Ranking side-chain replacements in a minibinder against a DUF3833 protein

The target is a DUF3833 domain-containing protein from Alphaproteobacteria. Its site combines strands, which carry aliphatic side chains and several positive charges, with loops that present three phenylalanines and a proline.

Target sequence: MKVERYKKNKPHLDLEKFFSGNITAWGLFEDPFGFVRKRFSCIIKGSWDKKFNTLNIKEDFIYDDGIQETRNWKLIKVSDNRYEGLTDNVIGKAIGYTSGNTFNWKYTFELSLFGRKTRVNFDDWMYLQNNEVIINKAIMRKFGIKLGTVILFYKKN

Starting minibinder, 64 residues: MSNLTKEELLEELKEKLKEVVDDPDDFEDAYNIIKYYIEESPNRGIVERLMRKYLKYFREKRAQ

Backbone model:
């Protein structure tokens, strides 16, 4: 797996440790031609249920045009380095792996950017910088072709 | 110098996609994605590269 190339990187990323509590994020969507099409902020509240190995994450987005969106992720930690996640717009489930300071997950997401509901594939990477900061880069593809990039900066409150 | 209008490029796109795309939902997804970038991009060369990648994808899918 590509994520294993970062296995020696520190600090070690455990999603339940980072995402438990309150997080503020700022992000953008860049199209494949290099133009920033959207900017947004996000308030994130996460809670870890140790009994069921479940991380529940609520994300409240505010976009630069004033539109607001809420997403709720449920992630199950199925092994020391593997997570499986669900949210409303994901088809099936998101499957992901940690290694070192890095988490990678892939999922099919339904969005309306192109004038109709379109299922696209995300290849989504998170890089822990320190215990309070993640930089996140997700590549959107359809038919194996890049359609854009989402970049986020997460800061634990 | 050969320069297609946006409308001519969209018609060419439809014709080429019809040759290689069997699934109607895939046709509409591919058409509308490329149409979005035809309308939004100042660079025809980049848009044509995107078109060529999609056509190649569907030709290969059909050959399988």

The binder's second helix runs from target Arg116 and Lys142, past Phe114 and Leu147, to Pro32, Phe33 and Arg37. Its third helix lies against target Phe143 and Ile145. All structures here are computed models, and every effect on binding is predicted from them rather than measured. Each trial makes one replacement in the template, the best design so far.

In trial 1, Ile33Glu appears to leave the modelled binder worse at binding the target. Binder Ile33, on the second helix, rests against target Phe114, Lys142 and Leu147. The glutamate variant cannot be placed reliably, so its contacts are unknown, but a charge probably suits this largely nonpolar spot poorly. Ile33 stays.

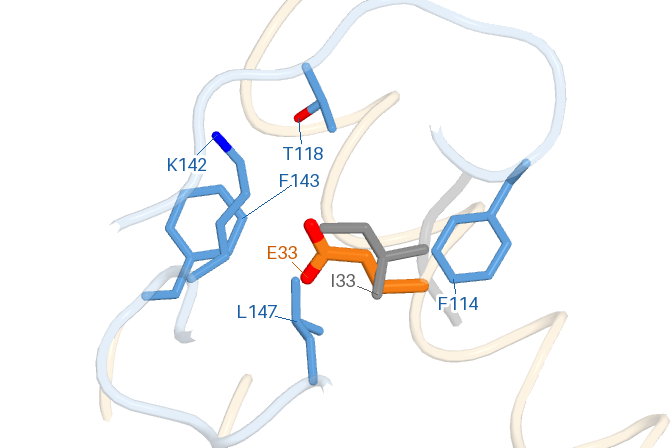
Ile33Glu is shown with the old side chain in gray, the new one in orange, and target Phe114, Thr118, Lys142, Phe143 and Leu147 in blue. Dashes in these pictures mark polar contacts in a single prediction; only those that persist from model to model count as bonds in the text.

Trial 2, Asp29Tyr, is worth a look because it hardly moves predicted binding. Binder Asp29, on the second helix, forms salt bridges with target Arg116 and Lys142. Tyrosine gives these up, but reaches target Leu113, Phe114 and Thr118 and hydrogen-bonds to the backbone of Arg116 and Lys117. The new contacts may roughly repay the lost ones, and the template keeps Asp29.

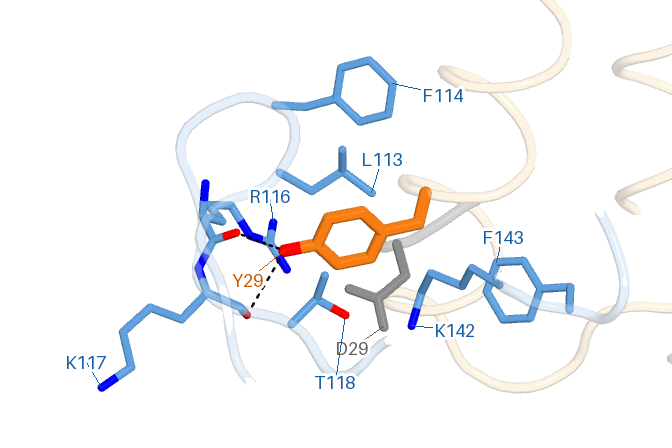
Asp29Tyr is shown among target Leu113, Phe114, Arg116, Lys117, Thr118, Lys142 and Phe143.

The Glu40Ala replacement in trial 3 is neutral for predicted affinity. At the end of the second helix, a salt bridge to target Arg37 gives way to an alanine contact with target Phe33. This suggests that the charge pair is dispensable. The template is unchanged.

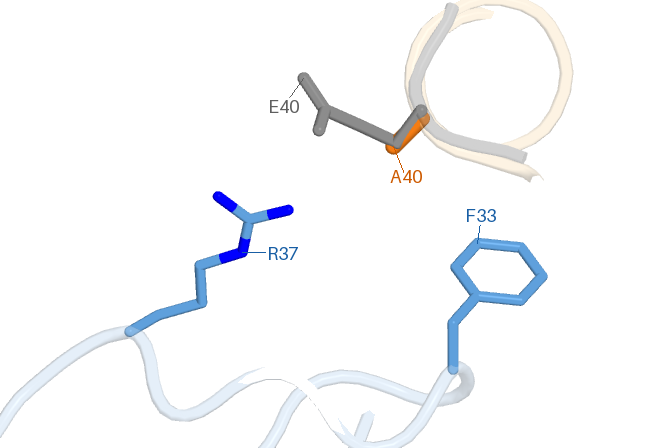
Glu40Ala is shown with target Phe33 and Arg37, the old binder laid onto the new pose.

In trial 4, Phe58Ser appears to leave modelled binding no better or worse. Binder Phe58, on the third helix, touches target Phe143, whereas serine finds no lasting partner. Other third-helix contacts also disappear, while binder Ile33 gains target Phe143 and Ile145, perhaps in compensation. Phe58 is retained.

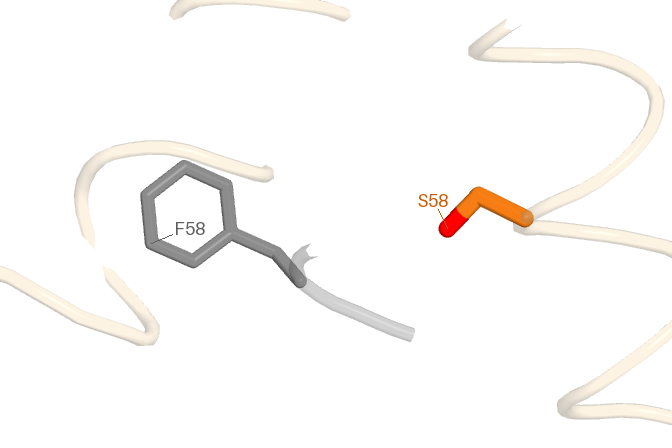
Phe58Ser is shown with the old binder laid onto the new pose and no target residue close enough to draw.

Trial 5, Tyr36Glu, merits attention because it impairs predicted binding. Both side chains reach from the second helix to target Phe114, but a carboxylate is probably a poorer partner for that ring than another aromatic. Binder Pro42 gains a contact with target Phe35, evidently without making up the difference. Tyr36 stays.

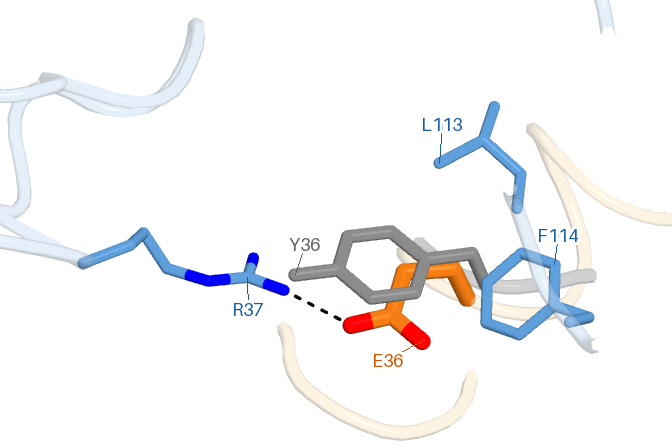
Tyr36Glu is shown beside target Arg37, Leu113 and Phe114.

The Glu40Tyr replacement in trial 6 greatly enhances predicted affinity. The salt bridge to target Arg37 is lost, and tyrosine settles against target Phe33. Binder Ile46 leaves that ring, while binder Tyr37 gains target Ile145. Alanine at position 40 also touches Phe33, to no benefit, so the gain likely comes from the broad aromatic surface more than from removing the charge. This variant becomes the template.

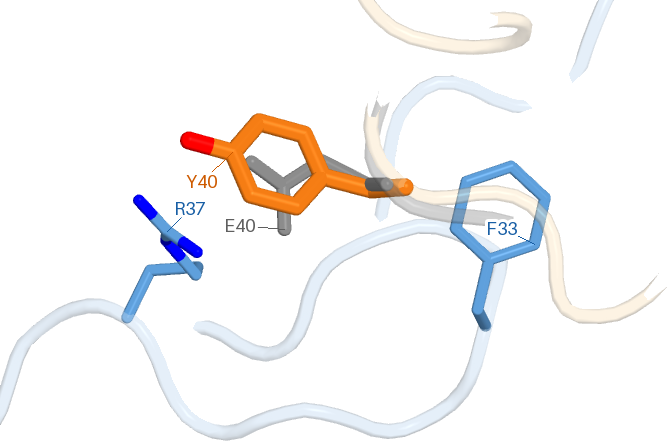
Glu40Tyr is shown with target Phe33 and Arg37, the old binder laid onto the new pose.

In trial 7, Asp29Ala appears to make the modelled binder worse at holding the target. Alanine still touches target Phe143, but loses the salt bridges to Arg116 and Lys142 and the hydrogen bond that this template makes to Thr118. Binder Glu28 pairs with target Arg116 instead. Unlike the tyrosine tried earlier, alanine seems too small to offer much in exchange, and Asp29 remains.

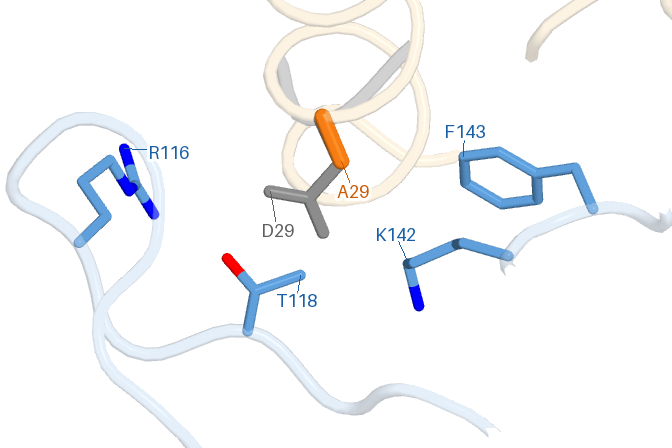
Asp29Ala is shown with target Arg116, Thr118, Lys142 and Phe143.

Trial 8, Ser41Ala, is worth examining because predicted binding stays about level. Either small side chain meets target Phe33 from the loop after the second helix, so the hydroxyl seems unimportant. Binder Tyr37 loses contacts while binder Ile33, Tyr40 and Ile46 gain some, possibly an even trade. The template keeps Ser41.

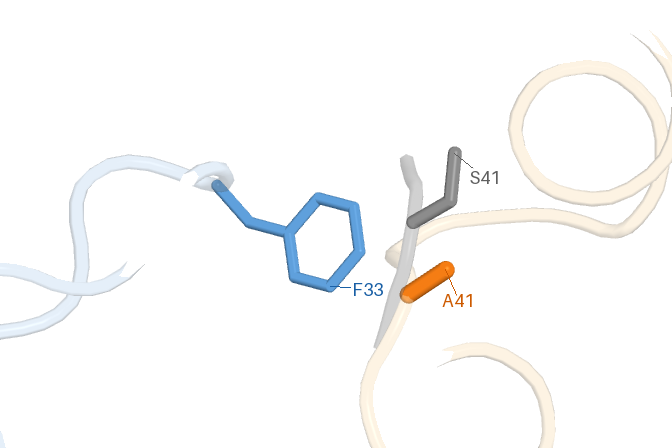
Ser41Ala is shown next to target Phe33.

The Ile34Val replacement in trial 9 reduces predicted affinity. Neither residue at this second-helix position makes a persistent contact with the target, so the interface does not explain the result. The larger isoleucine may support the binder's own fold. Ile34 is retained.

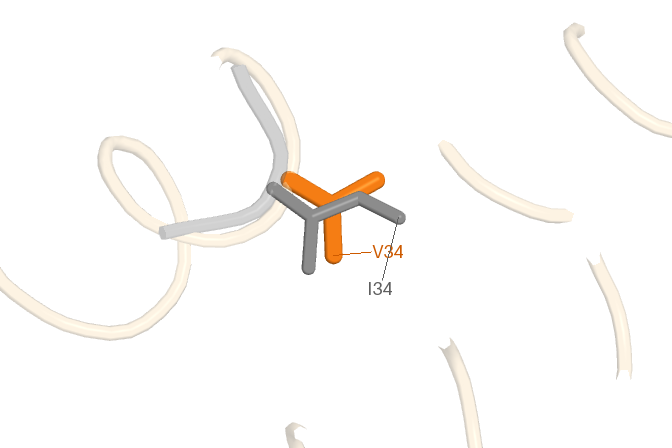
Ile34Val is shown with no target residue near enough to draw.

In trial 10, Glu28Gln appears to leave computed binding much the same. Both side chains lean from the second helix against target Arg116, and the backbone of binder Asp25 gains a hydrogen bond to that arginine. Binder Glu28 forms no salt bridge to the target in the template, which may be why its charge is not missed. The replacement is not carried forward.

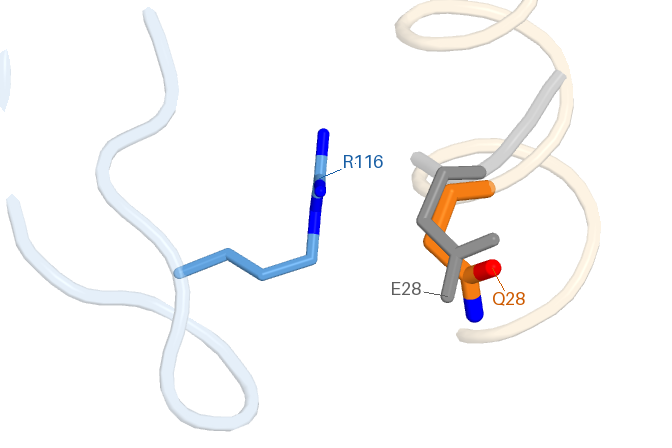
Glu28Gln is shown beside target Arg116.

Trial 11, Ala30Tyr, deserves a look because it severely impairs predicted binding. Both residues touch target Phe143 from the second helix, and target Ile145 gains binder Ile33 while losing binder Lys53. These shifts hardly account for so large an effect. One possibility is that a ring crowds a space suited to a methyl group. Ala30 stays.

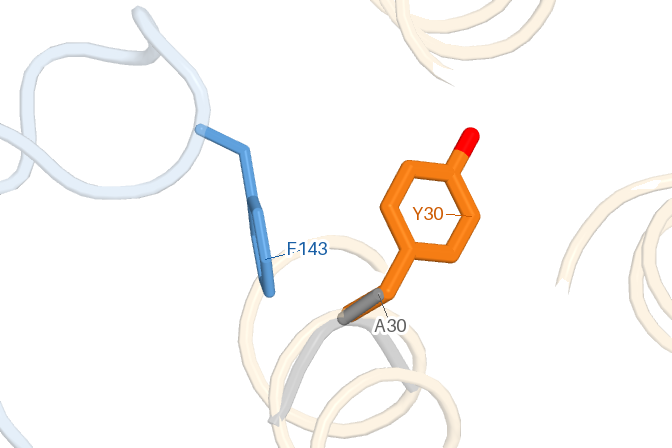
Ala30Tyr is shown with target Phe143.

The Asp25Leu replacement in trial 12 is neutral with respect to predicted affinity. Binder Asp25, early in the second helix, forms a salt bridge with target Arg116, which leucine only grazes. The loss may be cheap because binder Asp29 also pairs with that arginine. The template is unchanged.

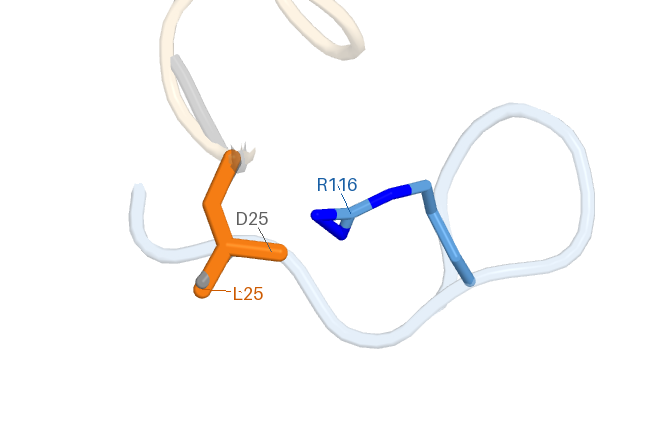
Asp25Leu is shown near target Arg116.

In trial 13, Asn32Gln appears to leave the modelled binder no better or worse at binding. Both amides lie against target Phe114 from the second helix, and binder Tyr40 picks up a contact with target Arg37. The extra methylene seems to add little, so Asn32 remains.

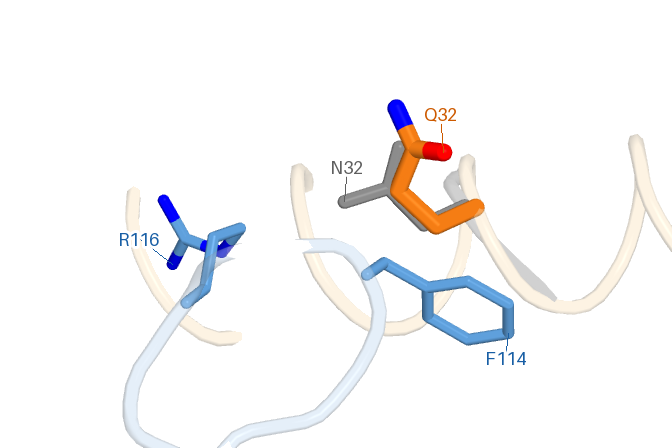
Asn32Gln is shown with target Phe114 and Arg116.

Trial 14, Tyr37Glu, is instructive because it sharply weakens predicted binding. From the second helix, binder Tyr37 spans target Pro32, Phe33 and Ile145 and hydrogen-bonds to the backbone of Lys146. Glutamate keeps only the Phe33 contact. Binder Tyr36 and Leu50 also lose their contacts with target Phe33 and Ile145, respectively. The ring probably anchors this region by linking a target loop to a strand, and it stays in the template.

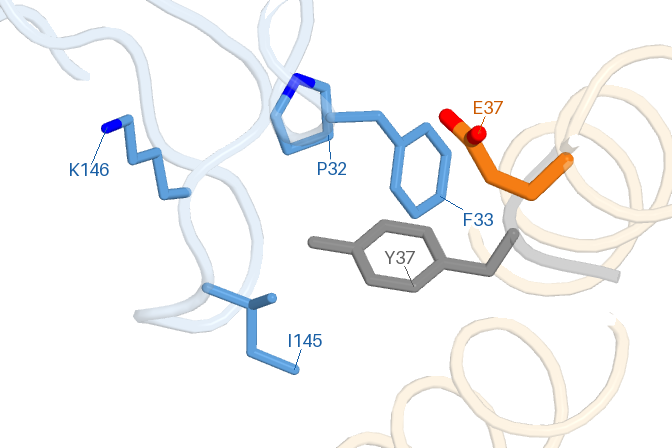
Tyr37Glu is shown among target Pro32, Phe33, Ile145 and Lys146.

The Lys53Gly replacement in trial 15 makes little difference to predicted affinity. Binder Lys53, on the third helix, lies along target Ile145, which glycine scarcely reaches, and binder Ile46 regains target Phe33. The lysine contact therefore looks peripheral. The template keeps Lys53.

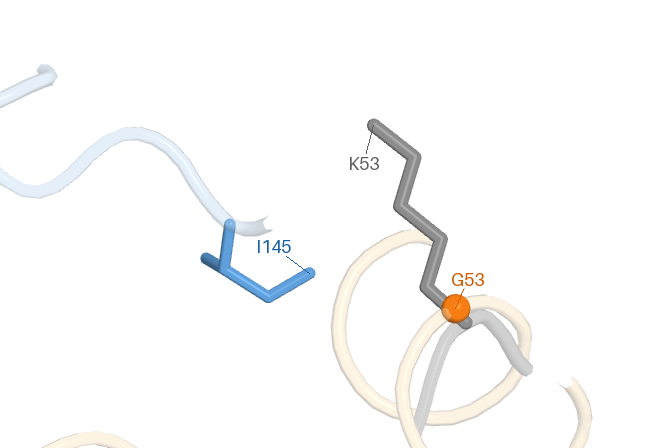
Lys53Gly is shown beside target Ile145.

In trial 16, Tyr54Leu appears to leave the modelled binder better at binding the target. Both residues sit against target Phe143 and Ile145 from the third helix, so the contacts alone do not explain the gain. A compact, wholly nonpolar side chain may fit these partners more comfortably. This variant becomes the template.

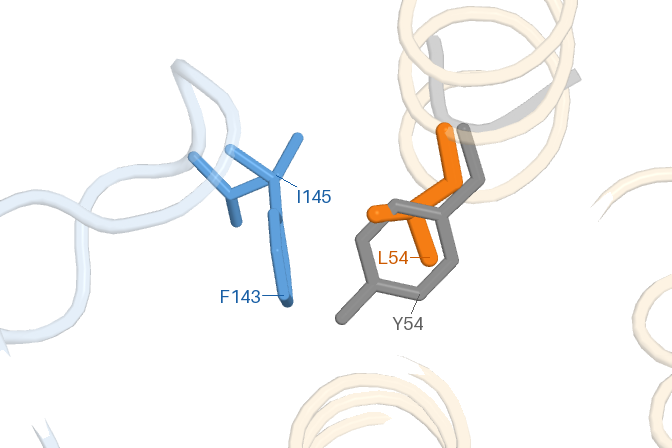
Tyr54Leu is shown with target Phe143 and Ile145.

The best design of the series is Glu40Tyr/Tyr54Leu. It ranks far above the start in predicted binding, and its interface is modelled with confidence.

Final sequence: MSNLTKEELLEELKEKLKEVVDDPDDFEDAYNIIKYYIEYSPNRGIVERLMRKLLKYFREKRAQ

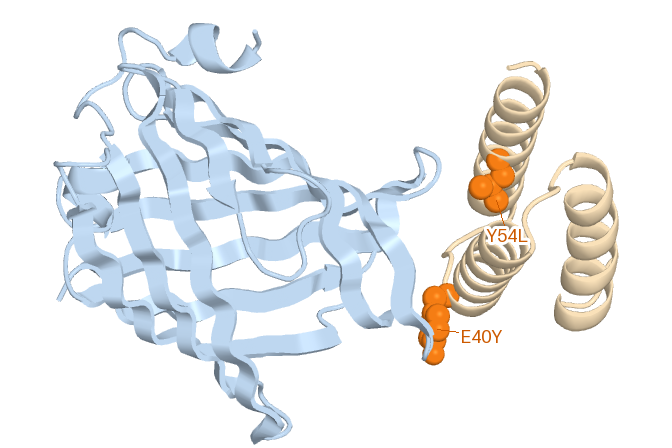
The whole final complex is shown with the target in pale blue, the binder in pale orange, and the Glu40Tyr/Tyr54Leu side chains as orange spheres.

Against this target, the predictions favor an aromatic face on the binder's second helix: Tyr36 against target Phe114, Tyr37 between target Pro32, Phe33 and Ile145, and Tyr40 on target Phe33. They also favor nonpolar Ile33 beside target Leu147, and leucine over tyrosine at binder position 54, facing target Phe143 and Ile145. Binder position 29 needs a side chain that engages the target around Arg116 and Lys142, either through aspartate's salt bridges or, as seen on the starting template, through tyrosine's packing and backbone hydrogen bonds.

The predictions disfavor glutamate at binder positions 33, 36 and especially 37, alanine at 29, a bulky ring in place of Ala30, and trimming Ile34 to valine. Binder positions 25, 28, 32, 41, 53 and 58 each tolerate the one replacement tried there, although those replacements are untested in combination.